The target is the histidine phosphotransfer (Hpt) domain of a Desulfoluna signal transduction histidine kinase: MDLKAIGEDLGLEESEFLEIVELFLETAEADITRLKQAIDGHDMQTLTEAAHSLKGSAGNLGFTEIYRLSKEIETAAREHTLDSLGPVLDSIETLKGDIQDALNAKTA

The starting binder is a 116-residue nanobody: QLQLVESGGGLVQAGGSMRLSCAASGTIEYILVGWHRQAPGKQRELVAKIYDDWTRYDDSVKGRFTISRDNTKNTVYLQMNSLKVEDTAVYYCAAPVRFGGRQDYWGQGTQVTVSS

Here is the predicted structure of the unmutated complex.
């Protein structure tokens, strides 16, 4: 994960982008919690909203794989096909962890 | 696809105030948005940027300009106070293009003219 390169594509200095990444990770954690709760509760509206939120923020910052996986969840919610979302959500959590690790390596 | 449209420019006397608006076609919550300007014969320069509650300003406008957002209206604002003739420019808002971080499109901009 090359956070400096991703931030440069946005026209941001590395230090600025690292601050934004910290905010993104907080928001992503909240959205992931909402995704888990919505799947468990079969709450399609919340599932769609949380997936849309994570898709938007990840796409804006260039976290392409999280964007793609969030779009997959959003589509599944509209089609009411929830039985395949566990692995998708696990992949999002792993990618978020990779971003967190990269941030920690830059700020330690 | 997020689309951004600038408005609110015009003629103002030095020392005056003006607010620019950047209306978005979708949610701007957790979207990086910047205001830029281009004065005649000069390169386009960043003025201010906002992500959630995180804001940053060019040194030439600190203390005079404030960037803010209203998520219910999907709008980003630039409040410009204590305007100077040097602030005369076309002002543009921009956000990274969805997916991949490209910023391919700028609106037509809104002209701000500060008279002495």
């Amino acid at each position: 994960m090359d956070l400096k390169a991703i931030g440069e594509d946005l026209g941001l200095e590395e230090s600025e982008f690292l601050e934004i990444v910290e905010l993104f990770l907080e928001t992503a954690e909240a959205d992931i919690t909402r995704l888990k709760q919505a799947i468990d509760g079969h709450d399609m509206q919340t599932l769609t909203e949380a997936a849309h939120s994570l898709k938007g923020s990840a796409g804006n910052l260039g976290f392409t794989e999280i964007y793609r996986l969030s779009k997959e969840i959003e589509t599944a919610a509209r089609e009411h096909t929830l039985d395949s979302l566990g692995p998708v959500l696990d992949s999002i959590e792993t990618l978020k962890g990779d971003i967190q690790d990269a941030l920690n390596a830059k700020t330690a | 696809q997020l689309q951004l449209v600038e408005s609110g420019g015009g003629l103002v006397q030095a020392g005056g105030s003006m607010r620019l608006s950047c209306a978005a076609s979708g949610t701007i919550e957790y979207i990086l948005v910047g205001w830029h300007r281009q004065a005649p014969g000069k390169q386009r320069e960043l003025v201010a940027k906002i992500y959630d509650d995180w804001t940053r300003y060019d040194d030439s406008v600190k203390g005079r300009f404030t960037i803010s957002r209203d998520n219910t209206k999907n709008t980003v604002y630039l409040q410009m106070n204590s305007l100077k003739v040097e602030d005369t420019a076309v002002y543009y808002c921009a956000a990274p293009v969805r997916f991949g971080g490209r910023q391919d499109y700028w609106g037509q901009g809104t002209q701000v003219t500060v008279s002495s």

The site is mostly helical. The binder's CDR2 sets Y51 against target I20, L23 and L61, and W54 against target E16, E19 and I20, while binder K49 and R56 form salt bridges with those two glutamates. CDR1 meets target T27 and N60, and CDR3 reaches target L10, T64 and Y67.

No experiment stands behind these structures or binding outcomes; all are predictions. Numbering runs sequentially along each chain rather than following an antibody scheme. Each candidate is built on the running best, and its edits are kept only if it ranks higher.

## Candidate 1: W54D

Versus the running best, W54D is predicted to bind far worse. The tryptophan covers target E16, E19 and I20 and hydrogen-bonds to E19, whereas the aspartate variant has no reliable pose. A small acid probably both uncovers I20 and repels the glutamates.

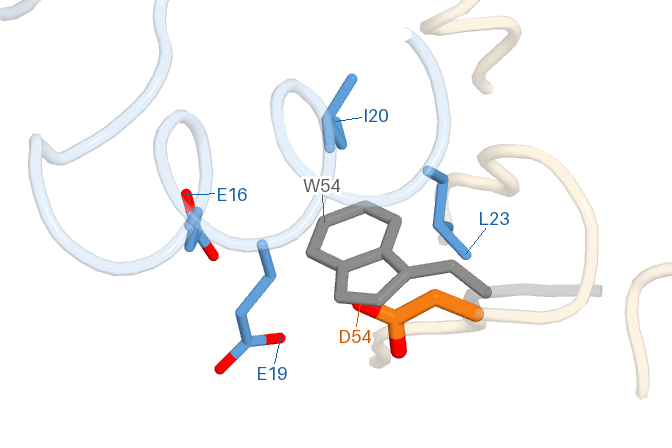
W54D laid onto the earlier pose, with the old side chain gray, the new one orange and target E16, E19, I20 and L23 blue. Throughout, dashed lines are the polar contacts of just the one model drawn; a bond that most other predictions lack is treated as absent in the text.

## Candidate 2: K49R+W54M

Here K49R+W54M lowers predicted binding. Arginine keeps the lysine's contacts with target L12 and E16. Methionine still lies against target E19 and I20 but loses the hydrogen bond, and binder R56 switches its salt bridge from E19 to E16. Weaker attachment at E19 is a plausible cause, though neither edit is isolated.

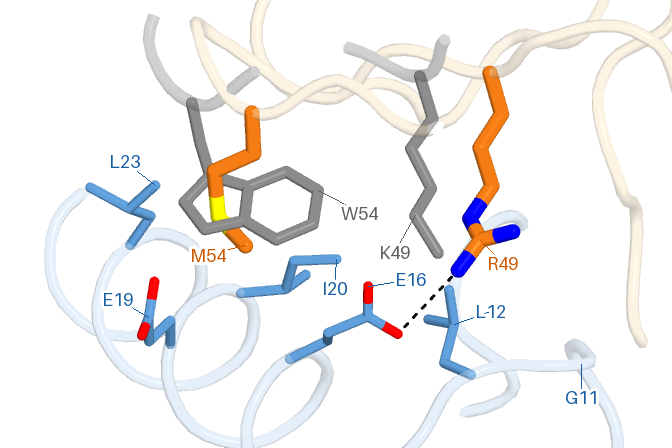
K49R+W54M beside target L12, E16, E19 and I20.

## Candidate 3: D53T

With D53T in place, predicted binding rises. This CDR2 aspartate has no steady target contact, and threonine only brushes target L23. Elsewhere, binder Y30 gains target S57 and binder R102 forms a salt bridge with target D9. Removing a negative charge near an acidic surface may help. D53T is carried forward.

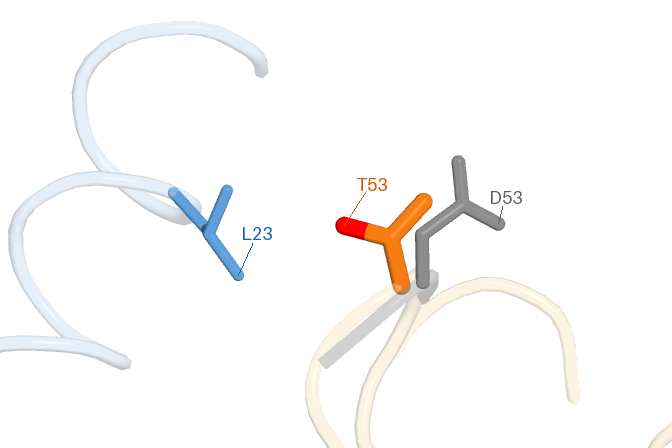
D53T beside target L23.

## Candidate 4: W54Y

The modelled grip of the W54Y variant on the target loosens greatly. Tyrosine stays against target E19 and I20, but its hydrogen bond goes to E16 instead of E19, and packing against target L12 and E16 disappears. Being aromatic seems insufficient here, perhaps because the site needs the indole's particular shape.

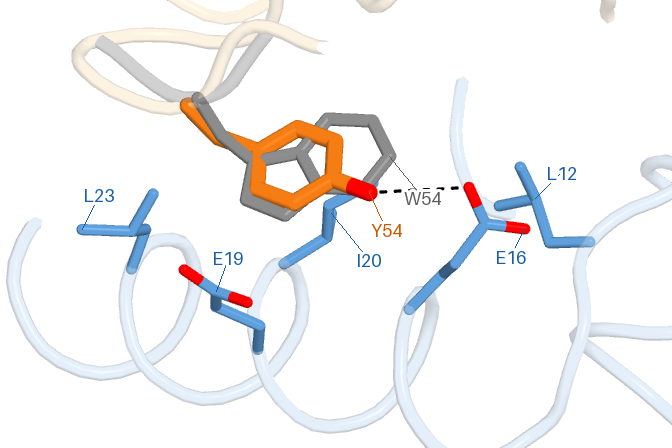
W54Y among target L12, E16, E19 and I20.

## Candidate 5: Y30F+L32G

Y30F+L32G registers as a large predicted regression from the running best. In CDR1, Y30 rests on target T27 and S57, and L32 on target L12; the variant cannot be placed with confidence. Glycine removes a hydrophobic contact and may loosen the loop, but the lost tyrosine hydroxyl could also matter.

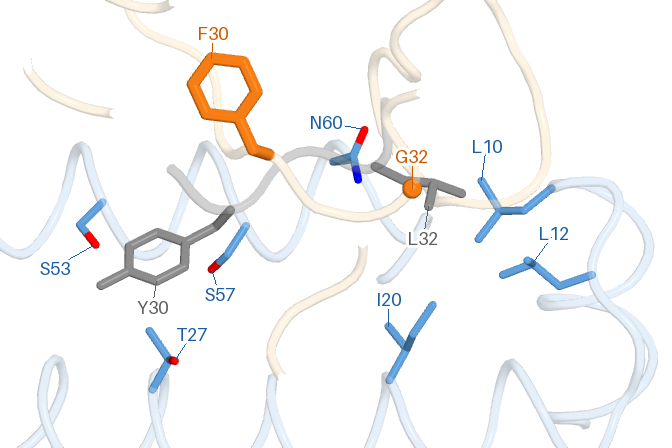
Y30F+L32G laid onto the earlier pose, near target L12, T27, S57 and N60.

## Candidate 6: I31V+F99V

The I31V+F99V variant's engagement with the target is predicted to intensify. In CDR1, V31 grazes target N60 as isoleucine does, and in CDR3, V99 keeps the phenylalanine's contacts with target G59 and Y67. These unchanged contacts do not explain the gain, and neither edit can be credited alone. Both are carried forward.

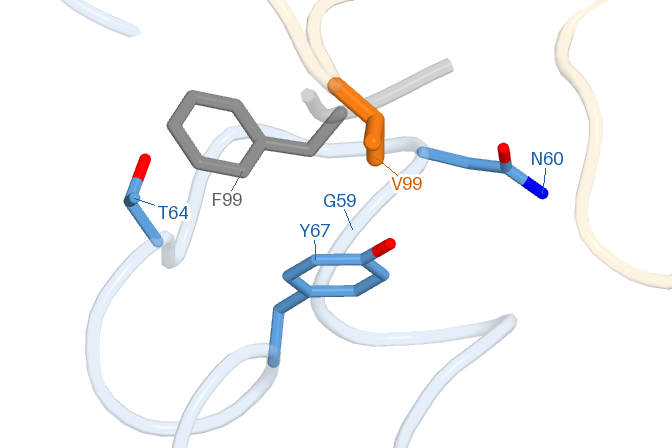
F99V beside target G59, N60, T64 and Y67.

## Candidate 7: L32F+R102K

Versus the running best, L32F+R102K is computed to bind worse. Phenylalanine extends beyond target L12 to I20 and L61, while the CDR3 lysine preserves the salt bridge to target D9. However, binder Y30 loses its packing against target T27, as does binder W54 against target E19. The larger ring may displace its neighbours.

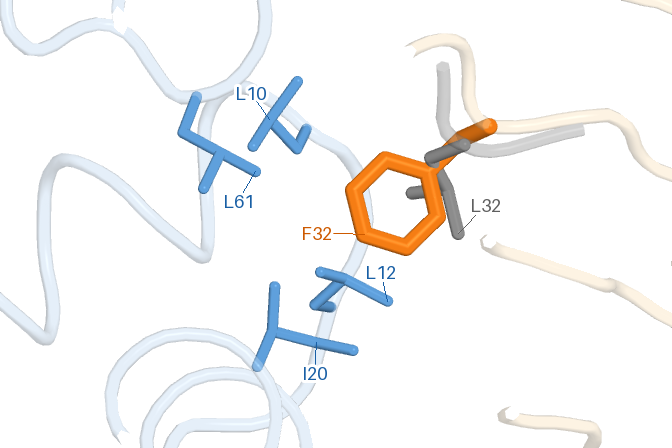
L32F among target L10, L12, I20 and L61.

## Candidate 8: W54K

Here W54K sharply lowers predicted binding. The tryptophan's contacts with target L12, E16, E19 and I20 give way to an uncertain pose. A positive charge might seem to suit the glutamates, but a thin, flexible lysine probably cannot replace a broad ring.

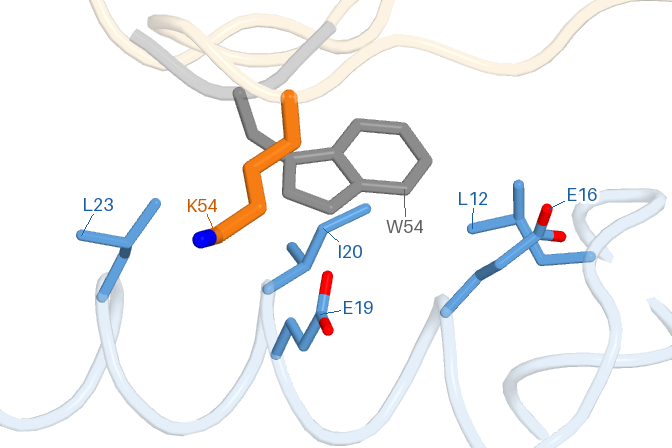
W54K near target L12, E16, E19 and I20.

## Candidate 9: R98H

With R98H in place, predicted binding falls steeply. In the running best, this CDR3 arginine lies along target D9 and L10, holding D9 by both a salt bridge and a hydrogen bond to its backbone. Histidine merely skims target G59, and binder R102 loses its own bridge to D9. Shorter and mostly neutral, histidine appears unable to anchor this edge of the site.

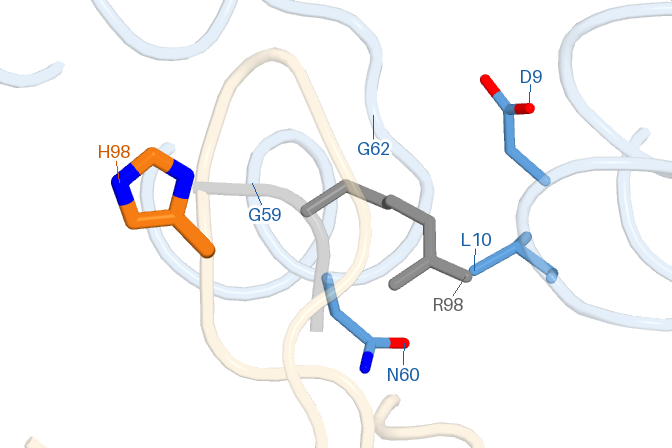
R98H near target D9, L10, G59 and N60.

## Candidate 10: Y30N+Y51F

The predicted grip of the Y30N+Y51F variant loosens. Asparagine keeps target T27 but gives up S57 and a backbone hydrogen bond to N60, which binder L32 and P96 now engage. Phenylalanine retains target I20, L23 and L61. The contacts point toward position 30, although the paired edits leave that unproven.

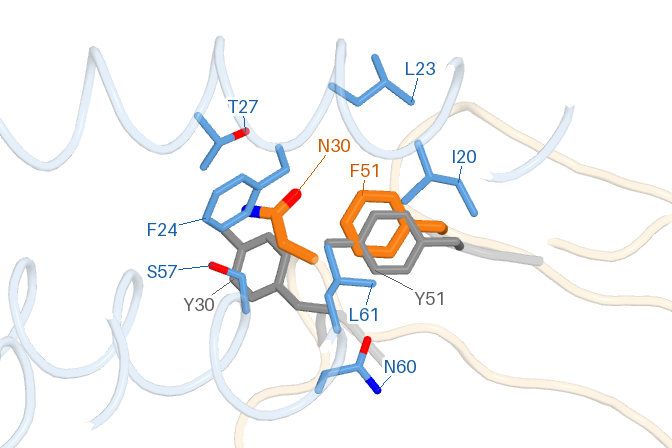
Y30N+Y51F among target I20, L23, T27, S57, N60 and L61.

## Candidate 11: W54R

W54R comes in far below the running best in predicted binding. No dependable pose replaces the tryptophan's packing and its hydrogen bond to target E19. With aspartate, lysine and arginine all faring badly, this position seems to depend on nonpolar surface and shape more than charge.

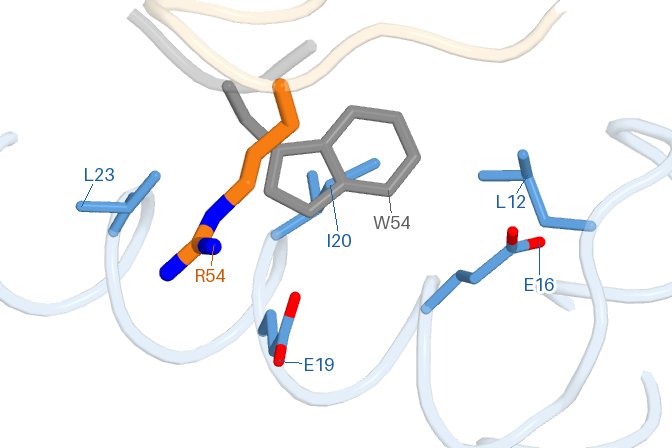
W54R near target L12, E16, E19 and I20.

## Candidate 12: Y51F+R98K

The Y51F+R98K variant's engagement is expected to fade. Phenylalanine keeps target I20 and L61 but loses L23. Lysine makes only glancing contact with target D9 and G59, and both salt bridges to D9 vanish. Positive charge alone may not reproduce arginine's hydrogen bonding, though Y51F could share the cost.

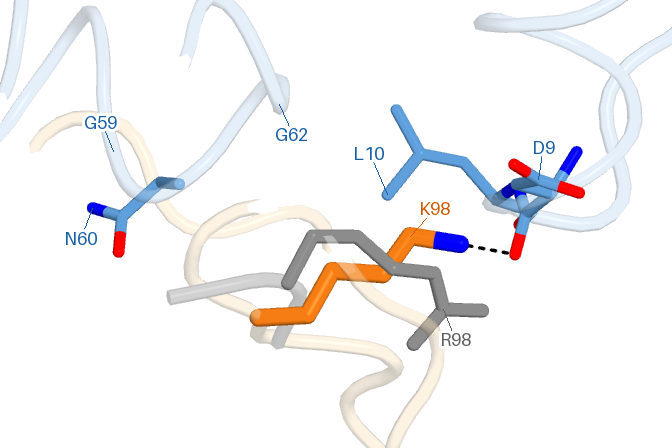
R98K near target D9, L10, G59 and N60.

## Candidate 13: K49W

Versus the running best, K49W is predicted to bind worse. Lysine rests on target L12 and pairs with E16, whereas tryptophan only brushes target L10 and L12. Binder CDR1 contacts also shift. The added bulk apparently does not repay the lost salt bridge.

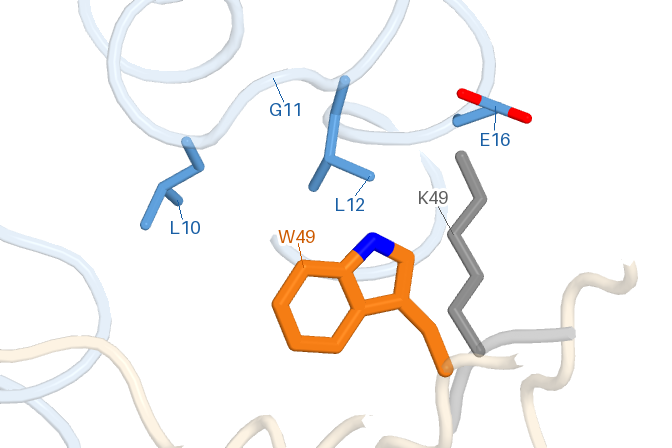
K49W beside target L10, G11, L12 and E16.

## Candidate 14: R98D

Here R98D lowers computed binding. The arginine's contacts with target D9 and L10 disappear, and aspartate instead meets target Y67 and forms a backbone-to-backbone hydrogen bond with target N60. These substitute contacts may explain why reversing the charge costs less than histidine does.

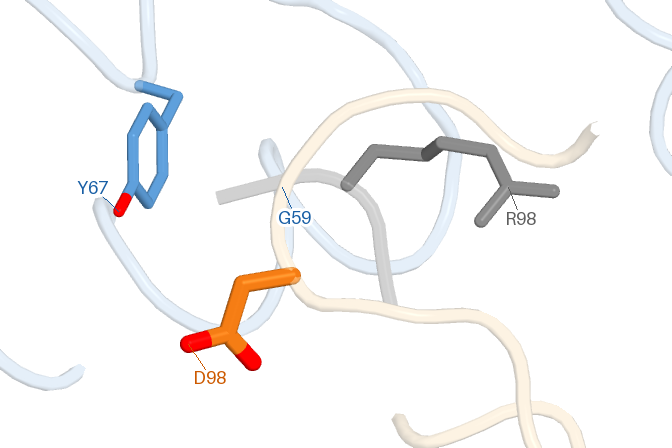
R98D with the old binder laid onto the new pose, near target G59 and Y67.

## Candidate 15: R56D+R102Q

With R56D+R102Q in place, predicted binding falls a long way. Binder position 56 trades its salt bridge with target E19 for a negative charge close to target E16. Glutamine loses the bridge to target D9 and finds no steady partner. Lost attraction and new repulsion probably add up, in unknown proportions.

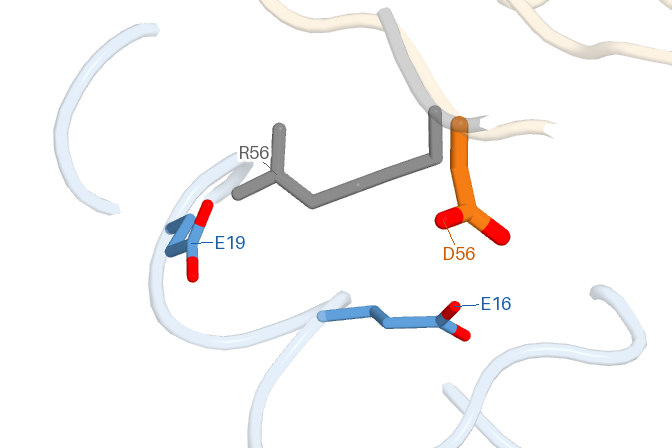
R56D beside target E16 and E19.

## Candidate 16: Y51V+W54F

The modelled grip of the Y51V+W54F variant loosens severely. The original rings together cover target L12, I20, L23 and L61, and the variant has no trustworthy pose. Shrinking both probably hollows out the hydrophobic centre, and phenylalanine cannot supply the side-chain hydrogen bond to target E19.

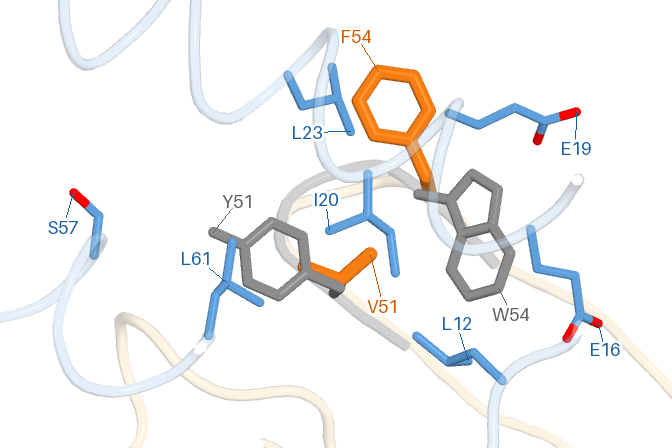
Y51V+W54F laid onto the earlier pose, near target L12, E19, I20, L23 and L61.

## Candidate 17: Y30T+L32Q

Y30T+L32Q marks a large computed regression from the running best. The original pair contacts target L12, T27, S57 and N60, while the variant's placement is uncertain. Threonine offers less surface and glutamine puts a polar group where leucine meets leucine, so either edit could be responsible.

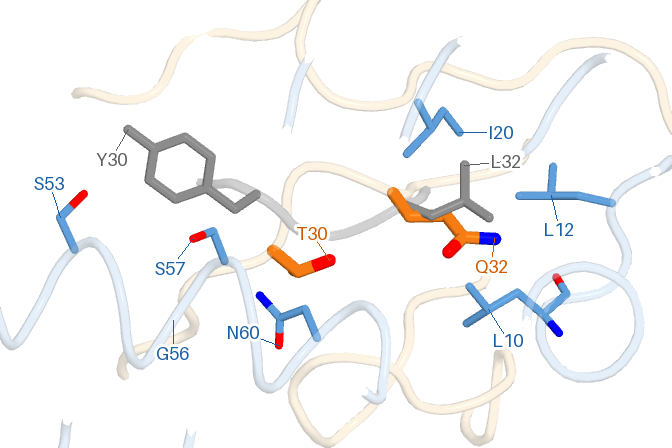
Y30T+L32Q laid onto the earlier pose, near target L10, L12, S57 and N60.

## Candidate 18: P96Y

The P96Y variant's engagement is predicted to intensify. The CDR3 proline sits against target L10, while tyrosine only grazes target L10 and N60. Meanwhile, binder R98 gains packing and a backbone hydrogen bond with N60, and binder Y30 exchanges target T27 for G56. The benefit may be indirect, with the loop settling differently once freed from proline. P96Y is carried forward.

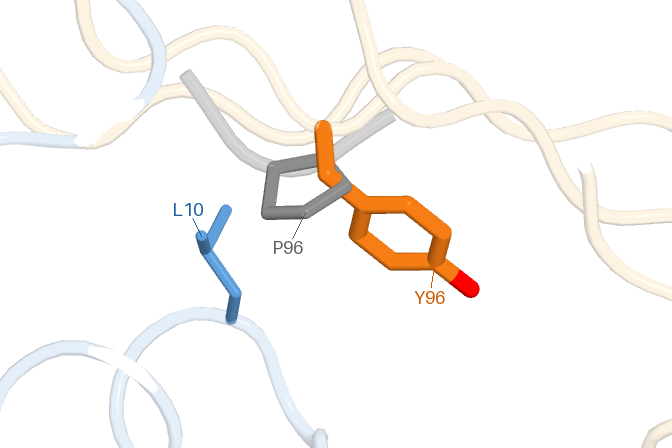
P96Y beside target L10.

## Candidate 19: Y51M+R102L

Versus the running best, Y51M+R102L is predicted to bind worse. Methionine keeps target I20 and L61 and adds N60. Leucine touches target D9 but cannot form the arginine's salt bridge, and binder V99 loses a backbone hydrogen bond to target N60. The polar losses plausibly outweigh the added packing.

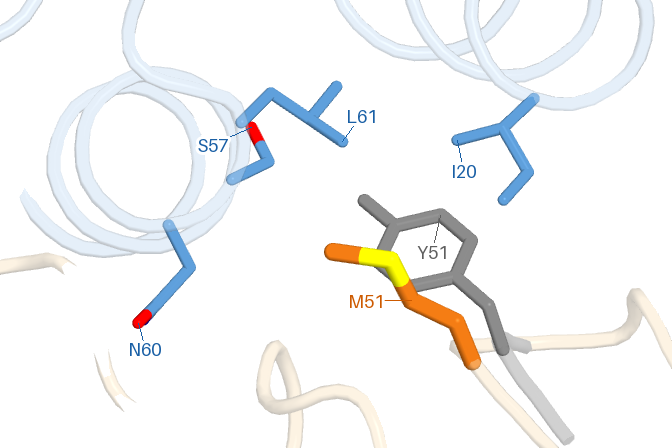
Y51M among target I20, S57, N60 and L61.

## What the predictions favor

The best design overall carries I31V+D53T+P96Y+F99V and is predicted to bind far better than the start: QLQLVESGGGLVQAGGSMRLSCAASGTIEYVLVGWHRQAPGKQRELVAKIYDTWTRYDDSVKGRFTISRDNTKNTVYLQMNSLKVEDTAVYYCAAYVRVGGRQDYWGQGTQVTVSS

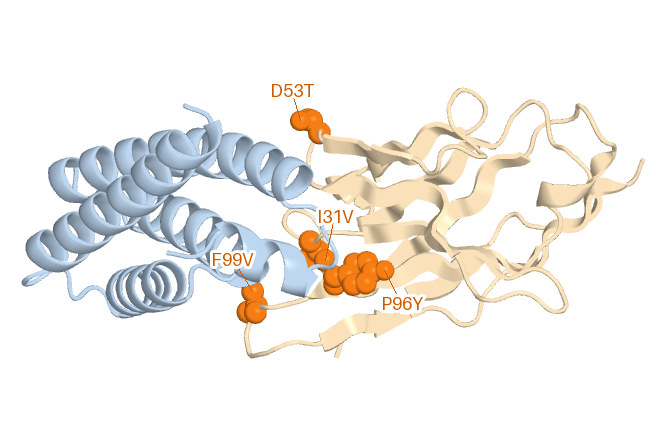
The final complex, with the target pale blue, the binder pale orange and the side chains that differ from the start as orange spheres.

The predictions favor a hydrophobic centre flanked by positive charges. Binder W54 is the clearest preference, covering target E16 and I20 while hydrogen-bonding to E19; every candidate that replaces it ranks lower. Around it, binder Y51 covers target I20 and L61, binder L32 meets target L10 and L12, and binder Y30 lies along target S53, G56 and S57. Two tyrosines and a leucine are favored there, though only paired edits test them.

The target's acids are best matched by long, basic side chains: binder K49 for E16, R56 for E19, and both R98 and R102 for D9. In the binder's CDR3, a compact valine at 99 suffices against target G59, N60 and Y67, and tyrosine is preferred to proline at 96.

The predictions argue against acids at binder positions 53, 54 and 56, against shrinking the central rings, and against trading salt bridges for hydrophobic bulk. They also counsel caution with apparently conservative edits, since another aromatic at 54 or another base at 98 does not reproduce the original contacts.